A nanobody against a methyltransferase-related protein from Spirochaetales

The target is a methylated-DNA--protein-cysteine methyltransferase-related protein from Spirochaetales, and the chain shown may be one domain of it. The binder is a nanobody of 122 residues, numbered sequentially along the chain.

Target: MTELTARIIEEIRAVPPGRVASYGEIARRAGNPRGARQVVRVLHSYSASCNLPWHRILGKDGKIRLPPGGGLEDQAALLSGEGIELKVSRNGEEIRVDMGRYGGITP

Starting design: QVQLVESGGGSVQPGGSLRLSCVVSGYTFSIYSVGWFRQVPGKGLEWVSGILTRRDNPYYADSVKGRFTISQDNAKNTVYLQMNSLKPEDTAMYYCAAFLVNGGTYTLKAYWGKGTQVTVSS

In silico complex, binder last:
């Protein structure tokens, strides 16, 4: 495990229940502000083995991008269980977290 | 008050079949989807299958595709999971979850049943 990967894991673990962070925020805090894609790869590779709170990490727009059957239900269930309010678009096609309300908790 | 009641669990030998049922009641919200999750003690929840109820559109985890079939009977407010060709790794507590939308606030919330045990062993 590289030093950067370890820092990314630490920053992901630092997001407490009931809060969220963007991929870019995690990357910035881990010392690689252009590394949002690396954060995604770390989540994919280490979430199960390291028991990471992967559900708390979203894009800046707060949209759940995982498809139905591809993790949407998992993420929605975990966030709802932590008291995070989920919004559904009027056409029913998008689910979002208010990143302003639930994000930005780590200075 | 929203209630979800699972049934149909039990013990079977490898290669056997079980049919799980989930009855959803007491809701005043619209249902976005209903799904099945499973959990082995000491491990996290694993999503198994779900159905977008309005579109009657089923989805499956890769680990169960071709073996499990999710379906619904809207007249009975019931979602079924037909589990065929069961393997020992399918042993888990199976939970039904309903994702409901409040039409006034467009807020989505998950509601859970108490679970039904499935055990696959010789």
């Amino acid at each position: 495990m590289t030093e950067l990967t370890a820092r990314i894991i630490e920053e992901i673990r630092a997001v407490p229940p009931g809060r969220v962070a963007s991929y870019g925020e995690i990357a910035r805090r881990a010392g690689n502000p252009r590394g949002a894609r690396q954060v995604v790869r770390v989540l994919h590779s280490y979430s199960a083995s390291c028991n990471l709170p992967w559900h708390r990490i979203l894009g800046k727009d707060g949209k759940i991008r995982l498809p139905p059957g591809g993790g949407l239900e998992d993420q929605a269930a975990l966030l709802s269980g932590e008291g995070i309010e989920l919004k559904v678009s009027r056409n029913g096609e998008e689910i979002r977290v208010d990143m302003g309300r639930y994000g930005g908790i780590t200075p | 008050q929203v209630q979800l009641v699972e049934s149909g669990g039990g013990s079977v030998q490898p290669g056997g079949s079980l049919r799980l049922s989930c009855v959803v009641s007491g809701y005043t919200f619209s249902i976005y989807s209903v799904g099945w999750f499973r959990q082995v003690p000491g491990k996290g929840l694993e999503w198994v299958s779900g159905i977008l109820t309005r579109r009657d559109n089923p989805y499956y985890a890769d680990s169960v595709k071709g073996r499990f079939t999710i379906s619904q009977d809207n007249a009975k407010n019931t979602v079924y999971l037909q589990m065929n060709s069961l393997k020992p790794e399918d042993t888990a507590m199976y939970y039904c979850a309903a994702f409901l939308v409040n039409g006034g606030t467009y807020t989505l919330k998950a509601y859970w049943g108490k679970g039904t045990q499935v055990t696959v062993s010789s």

The structures and outcomes described here are all computed, from predicted complexes judged at the binding interface; none is measured.

The site on the target has three parts. A loop offers P68 and G69; a helical stretch offers the acidic E73 and D74, then the small A76, A77 and S80; and a strand, L86 to V88, leads into a loop with R90, E93 and I95. The binder's CDR3 lies along the strand. Its Y106 and L108 form backbone-to-backbone hydrogen bonds with the target's V88 and L86, while its F99 rests on the helix. L52 and Y59 of CDR2 cover P68 and G69, Y32 of CDR1 meets I95, and the framework residues F37, W47 and W112 complete the contact with the helix.

Each mutant below is made from the working design, which is the best design so far. Its replacements are carried forward only if it is predicted to bind better.

1. In our computational screen, the paired replacements Y59W (CDR2) and Y106L (CDR3) are predicted to weaken binding. In the working design, Y59 lies against the target's P68 and G69, while Y106 pairs with V88 through its backbone and touches R90 with its side chain. The mutant has no reliably predicted placement, so its new contacts cannot be read. Tryptophan is bulkier than tyrosine and may fit poorly over the loop, but the pair does not show which replacement does the harm.

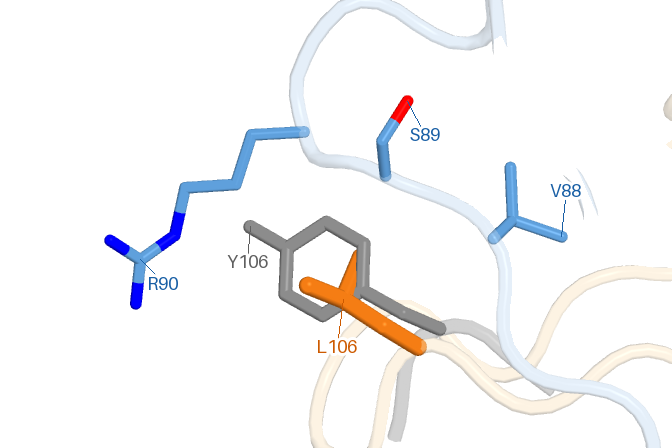
Y106L in close-up, with the old side chain in gray, the new one in orange and the target's V88, S89 and R90 in blue. Here and below, any dashes link polar atoms that lie close in one sampled model; the description keeps to bonds found in a majority of the models.

2. With T107M introduced in CDR3, the predicted affinity of the binder for the target falls. T107 sits against the target's E85 in the working design; in the mutant, the model gives no dependable position for M107. A plausible reason is polarity: methionine is a longer, nonpolar side chain, a less natural neighbor for a charged glutamate than the small, polar threonine.

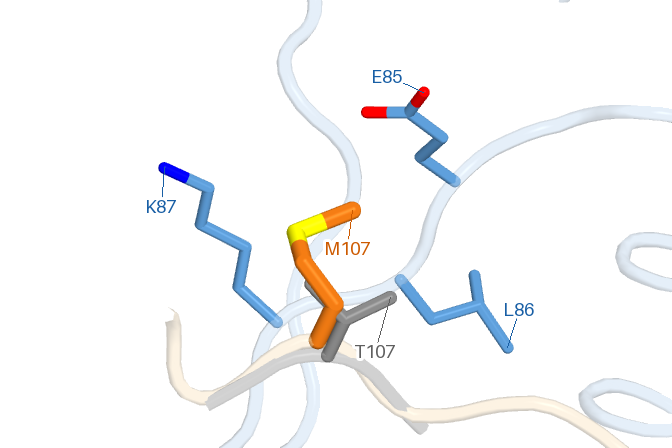
T107M in close-up, with the target's E85, L86 and K87.

3. Against the working design, F99A and T107I, both in CDR3, are predicted to leave the binder a poorer one. F99 covers the target's E73, A76 and A77, and T107 touches E85. Neither new residue is placed with confidence. Alanine is far smaller than phenylalanine and probably cannot cover the same patch of helix, while isoleucine again sets a nonpolar side chain near E85. The two effects cannot be separated here.

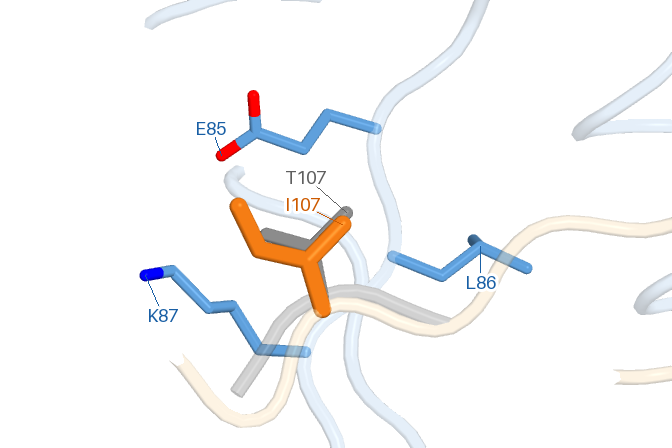
T107I in close-up, with the target's E85, L86 and K87.

4. For Y32M, in CDR1, the model expects binding to fall. Y32 rests against the target's I95, at the far edge of the site from the helix. Methionine is also able to make nonpolar contact, yet the model does not settle on a pose for this mutant. The loss of the broad aromatic ring is the likeliest reason, though the contacts alone do not prove it.

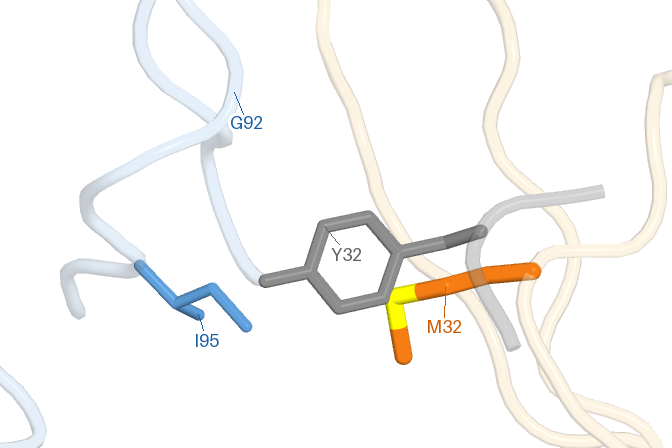
Y32M in close-up, with the target's G92 and I95.

5. In our computational screen, T105E, in CDR3, is predicted to weaken binding. The backbone of T105 makes a hydrogen bond to the target's K87, a bond that does not depend directly on the side chain. A glutamate near a lysine might look favorable by charge, but the mutant's pose is uncertain and no such contact is established. The contacts do not explain the result.

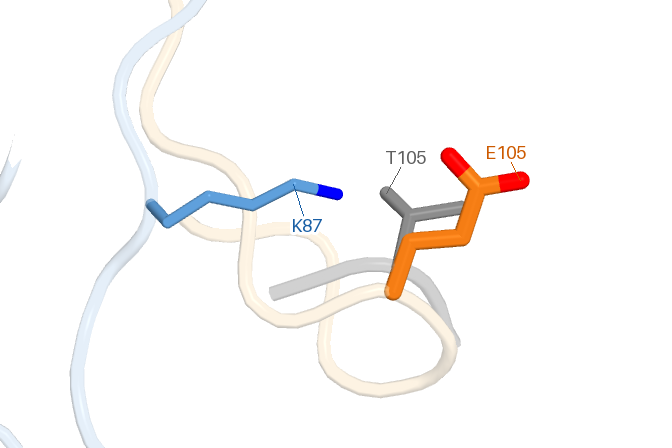
T105E in close-up, with the target's K87.

6. With F99K and Y106W introduced together in CDR3, the predicted affinity of the binder for the target falls sharply. F99 is the residue lying on the target's E73, A76 and A77; Y106 pairs with V88 and touches R90. The model finds no trustworthy arrangement for the mutant. Lysine could in principle attract E73, but it gives up the aromatic surface that meets the two alanines, which may cost more. The share due to Y106W remains unknown.

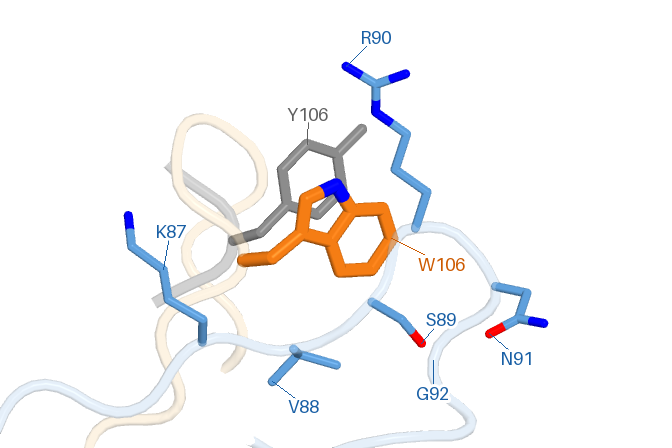
Y106W in close-up, laid onto the earlier design's pose, with the target's K87, V88, S89, R90, N91 and G92.

7. Against the working design, Y32G is predicted to leave a much poorer binder. This replacement returns to the CDR1 residue that meets the target's I95, and removes its side chain altogether. Glycine has nothing with which to cover I95, which is probably the main loss, and the mutant is not modelled in any firm position.

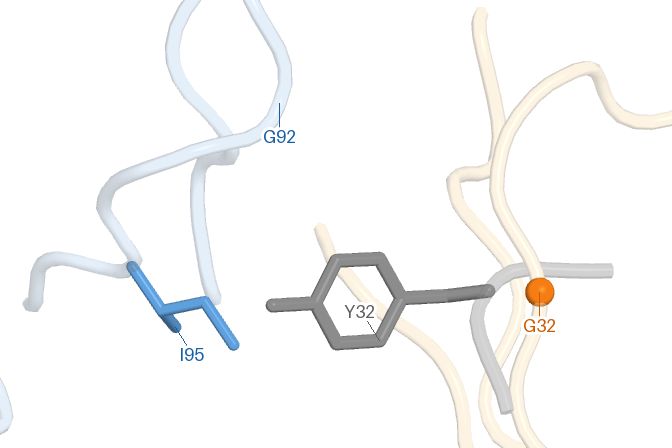
Y32G in close-up, laid onto the earlier design's pose, with the target's G92 and I95.

8. For Y32W with Y106I, the model expects binding to fall steeply. Y32, in CDR1, touches the target's I95; Y106, in CDR3, pairs with V88 and touches R90. Tryptophan keeps an aromatic ring at position 32 but is larger than tyrosine, so size may be a problem there. Isoleucine changes the strand-pairing residue at the same time, and with the pose unresolved the blame cannot be divided.

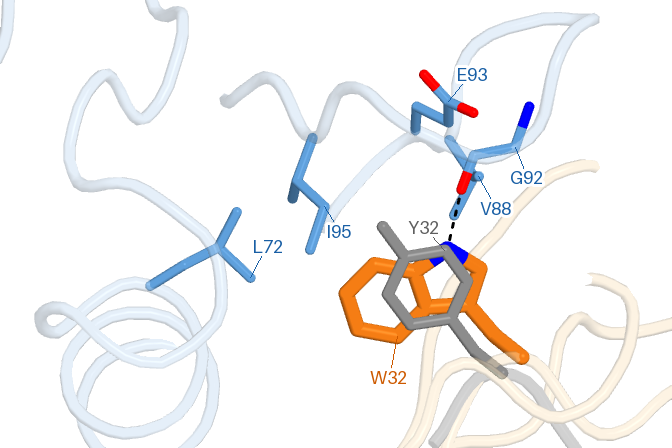
Y32W in close-up, with the target's L72, V88, G92, E93 and I95.

9. In our computational screen, Y106F, in CDR3, is predicted to leave binding about unchanged. F106 keeps both features of Y106: the backbone pairing with the target's V88 and the side-chain contact with R90. Phenylalanine differs from tyrosine only by the missing hydroxyl, so that group appears to contribute little here. With no gain predicted, the working design keeps Y106.

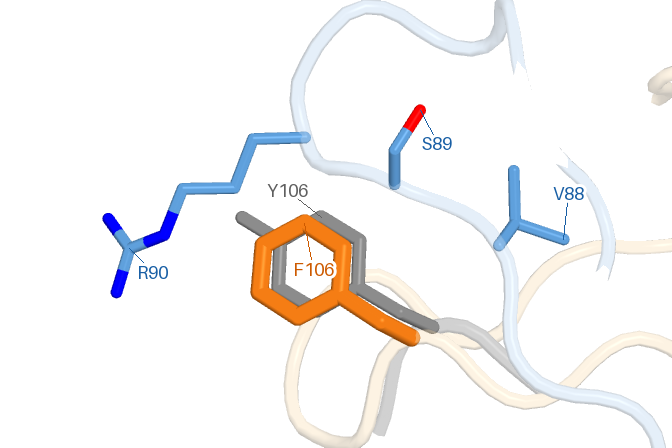
Y106F in close-up, with the target's V88, S89 and R90.

10. With F99T and K109E introduced in CDR3, the predicted affinity of the binder for the target falls sharply. F99 covers the target's E73, A76 and A77, whereas K109 only grazes S80. The mutant's pose cannot be trusted. Threonine is smaller and more polar than phenylalanine, and so probably covers the helix poorly; what K109E adds to the loss is not clear.

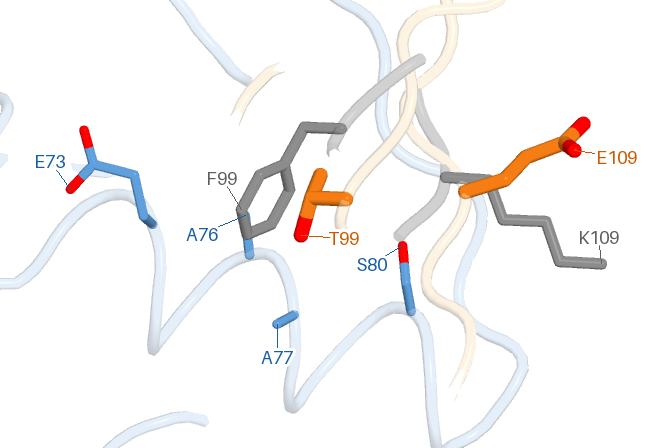
F99T and K109E in close-up, with the target's E73, A76, A77 and S80.

11. Against the working design, Y106L and A110V, both in CDR3, are predicted to leave a far better binder. L106 keeps the backbone pairing with the target's V88 but gives up the contact with R90. At position 110, alanine's backbone hydrogen bond to S80 gives way to side-chain contact from valine, whose larger nonpolar side chain offers more surface. Elsewhere, the binder's Y59 gains contact and a hydrogen bond with E73, while F99 loses A77. The gain belongs to the pair, and both replacements are carried forward.

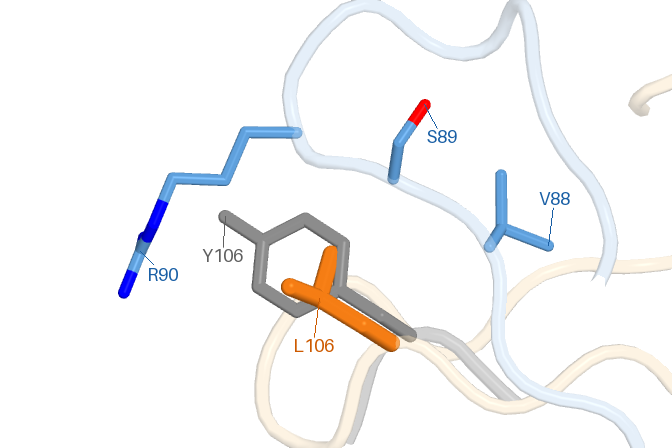
Y106L in close-up, with the target's V88, S89 and R90.

12. For V101W, in CDR3, the model expects binding to fall steeply. Here the contact survives: W101 still touches the target's V88, just as V101 does. Contact alone is therefore not enough. Tryptophan is much larger than valine, and crowding is a reasonable guess, but the listed contacts do not show what is lost.

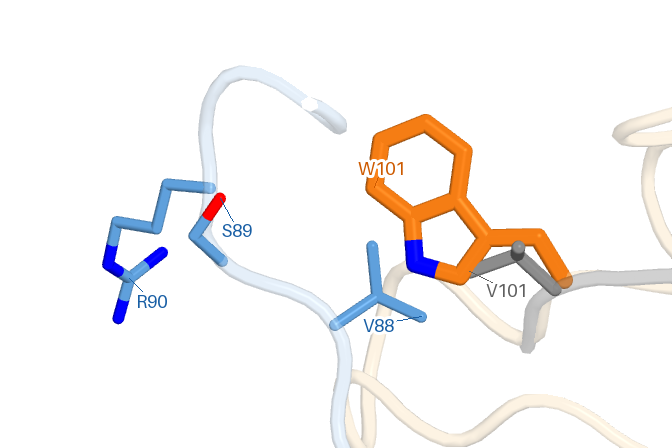
V101W in close-up, with the target's V88, S89 and R90.

13. In our computational screen, R54S (CDR2) with L106Y (CDR3) is predicted to weaken binding. Y106 keeps the backbone pairing with the target's V88 and regains R90, now with a hydrogen bond as well as contact, while the binder's T107 loses its touch on K87. Position 54 has no steady target contact before or after. The added bond to R90 evidently does not compensate, and the contacts do not explain why. The working design keeps R54 and L106.

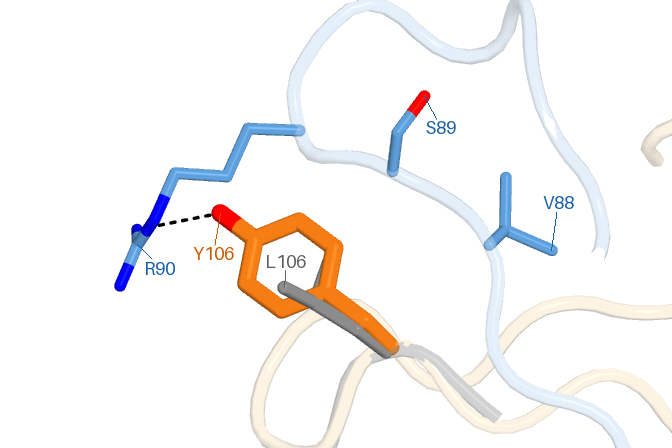
L106Y in close-up, with the target's V88, S89 and R90.

14. With R55K introduced in CDR2, the predicted affinity of the binder for the target holds about steady. R55 forms a salt bridge with the target's E93; K55, also positively charged, only just reaches it. The salt bridge therefore seems to count for little in this prediction, perhaps because the positive charge is retained. R55 stays in the working design.

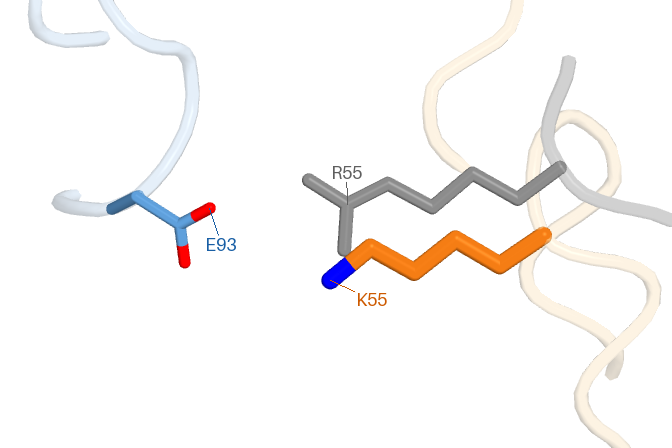
R55K in close-up, with the target's E93.

15. Against the working design, Y59L (CDR2) and L108T (CDR3) are predicted to leave a much poorer binder. Y59 touches the target's P68, G69 and E73 and hydrogen-bonds to E73. L108 pairs with L86 through its backbone, and its side chain meets L86, V88 and I95. Threonine is smaller and more polar than leucine, a likely poor match for those three nonpolar residues. The mutant has no settled pose, and Y59L may share the blame.

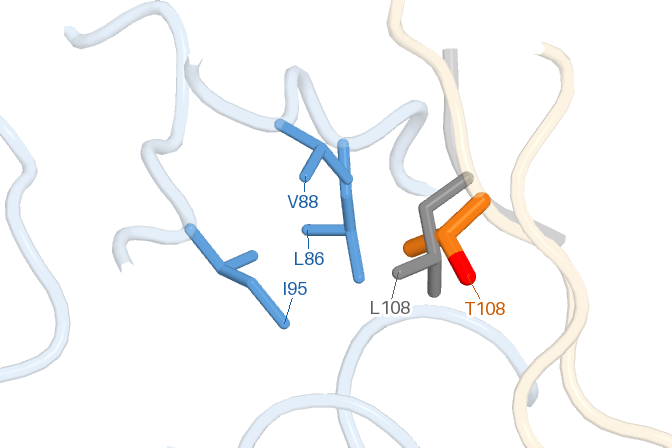
L108T in close-up, with the target's L86, V88 and I95.

16. For Y59M alone, in CDR2, the model expects binding to rise. M59 keeps the contacts with the target's P68 and G69 but gives up both the touch and the hydrogen bond to E73. In return, the backbone of the binder's W47 gains a hydrogen bond to D74. Methionine's nonpolar side chain suits the proline, which may be why losing the bond to E73 is tolerated. M59 joins the working design.

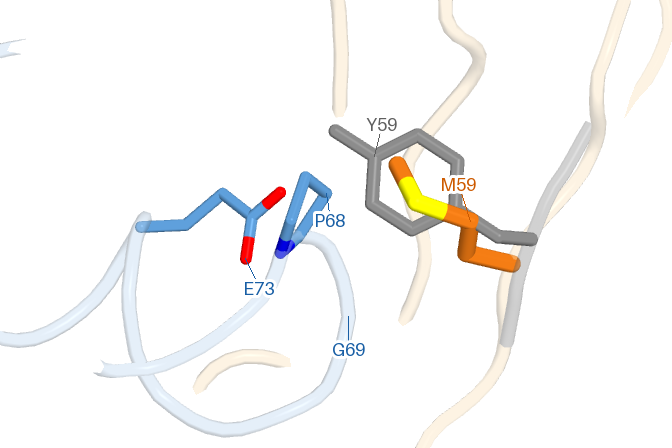
Y59M in close-up, with the target's P68, G69 and E73.

17. In our computational screen, S33E (CDR1) with F99Y (CDR3) is predicted to strengthen binding. S33 has no steady target contact; E33 touches the target's E73, placing two negative charges close together, which is normally unfavorable. Y99 keeps the contacts with E73 and A76, and its side chain adds a hydrogen bond to the backbone of E73. V110 gains A77 and a backbone hydrogen bond to S80, while W47 loses its bond to D74. The new bond from Y99 is a plausible source of the gain, but the pair is not separated. Both replacements are carried forward.

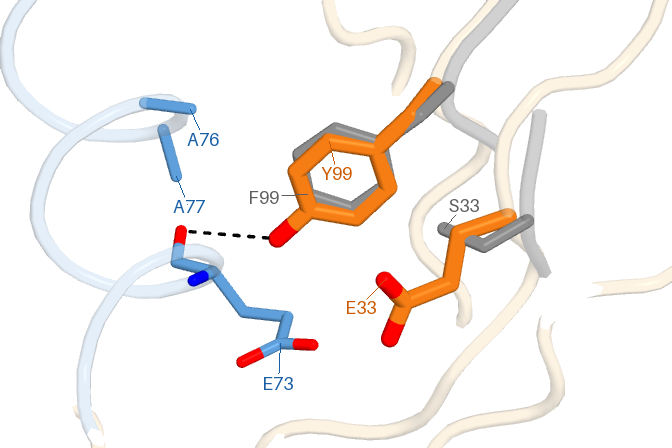
F99Y and S33E in close-up, with the target's E73, A76 and A77.

This last mutant is the best design overall. It carries S33E, Y59M, F99Y, Y106L and A110V, and is predicted to bind far better than the starting design, with a confidently modelled interface.

Final design: QVQLVESGGGSVQPGGSLRLSCVVSGYTFSIYEVGWFRQVPGKGLEWVSGILTRRDNPMYADSVKGRFTISQDNAKNTVYLQMNSLKPEDTAMYYCAAYLVNGGTLTLKVYWGKGTQVTVSS

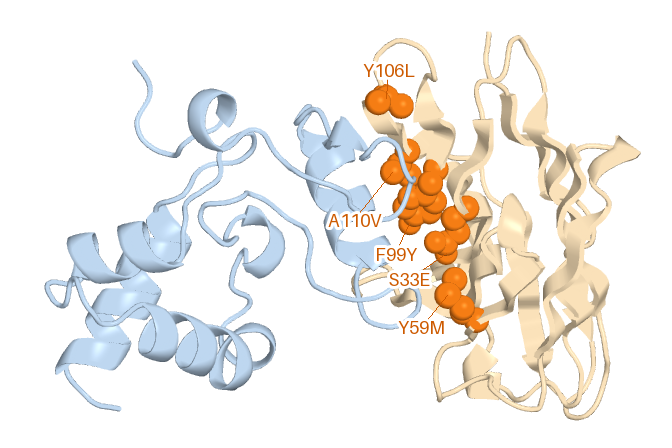
The whole final complex, with the target in pale blue, the binder in pale orange and the side chains that differ from the start as orange spheres.

What this target wants from a binder, as far as the predictions show, is a CDR3 that pairs with its strand and an aromatic residue on its helix. The predictions favor leucine at 108, facing L86 and V88, and disfavor threonine there, though that was tried only alongside Y59L. At 99 they favor an aromatic ring over E73 and A76: alanine, lysine and threonine all appear in poorer mutants, each with a partner, while tyrosine appears in a better one.

Position 32 favors tyrosine against I95; methionine and glycine each do worse alone, and tryptophan does worse in a pair. Position 101 favors the compact valine over tryptophan, and 107 favors threonine beside E85 over methionine and, in a pair, isoleucine. At 105, threonine is preferred to glutamate, for reasons the contacts leave open.

Over P68 and G69, methionine at 59 is favored on its own evidence. Leucine at 106 and valine at 110 are favored together, but leucine also appears in a poorer mutant beside Y59W, so its value may depend on its neighbors. The glutamate at 33 deserves the most caution: it sits close to the like-charged E73, and its own effect is untested. The broader lesson is to match nonpolar surface with nonpolar side chains of suitable size, and not to assume that an extra polar bond, such as Y106 to R90, will improve the prediction.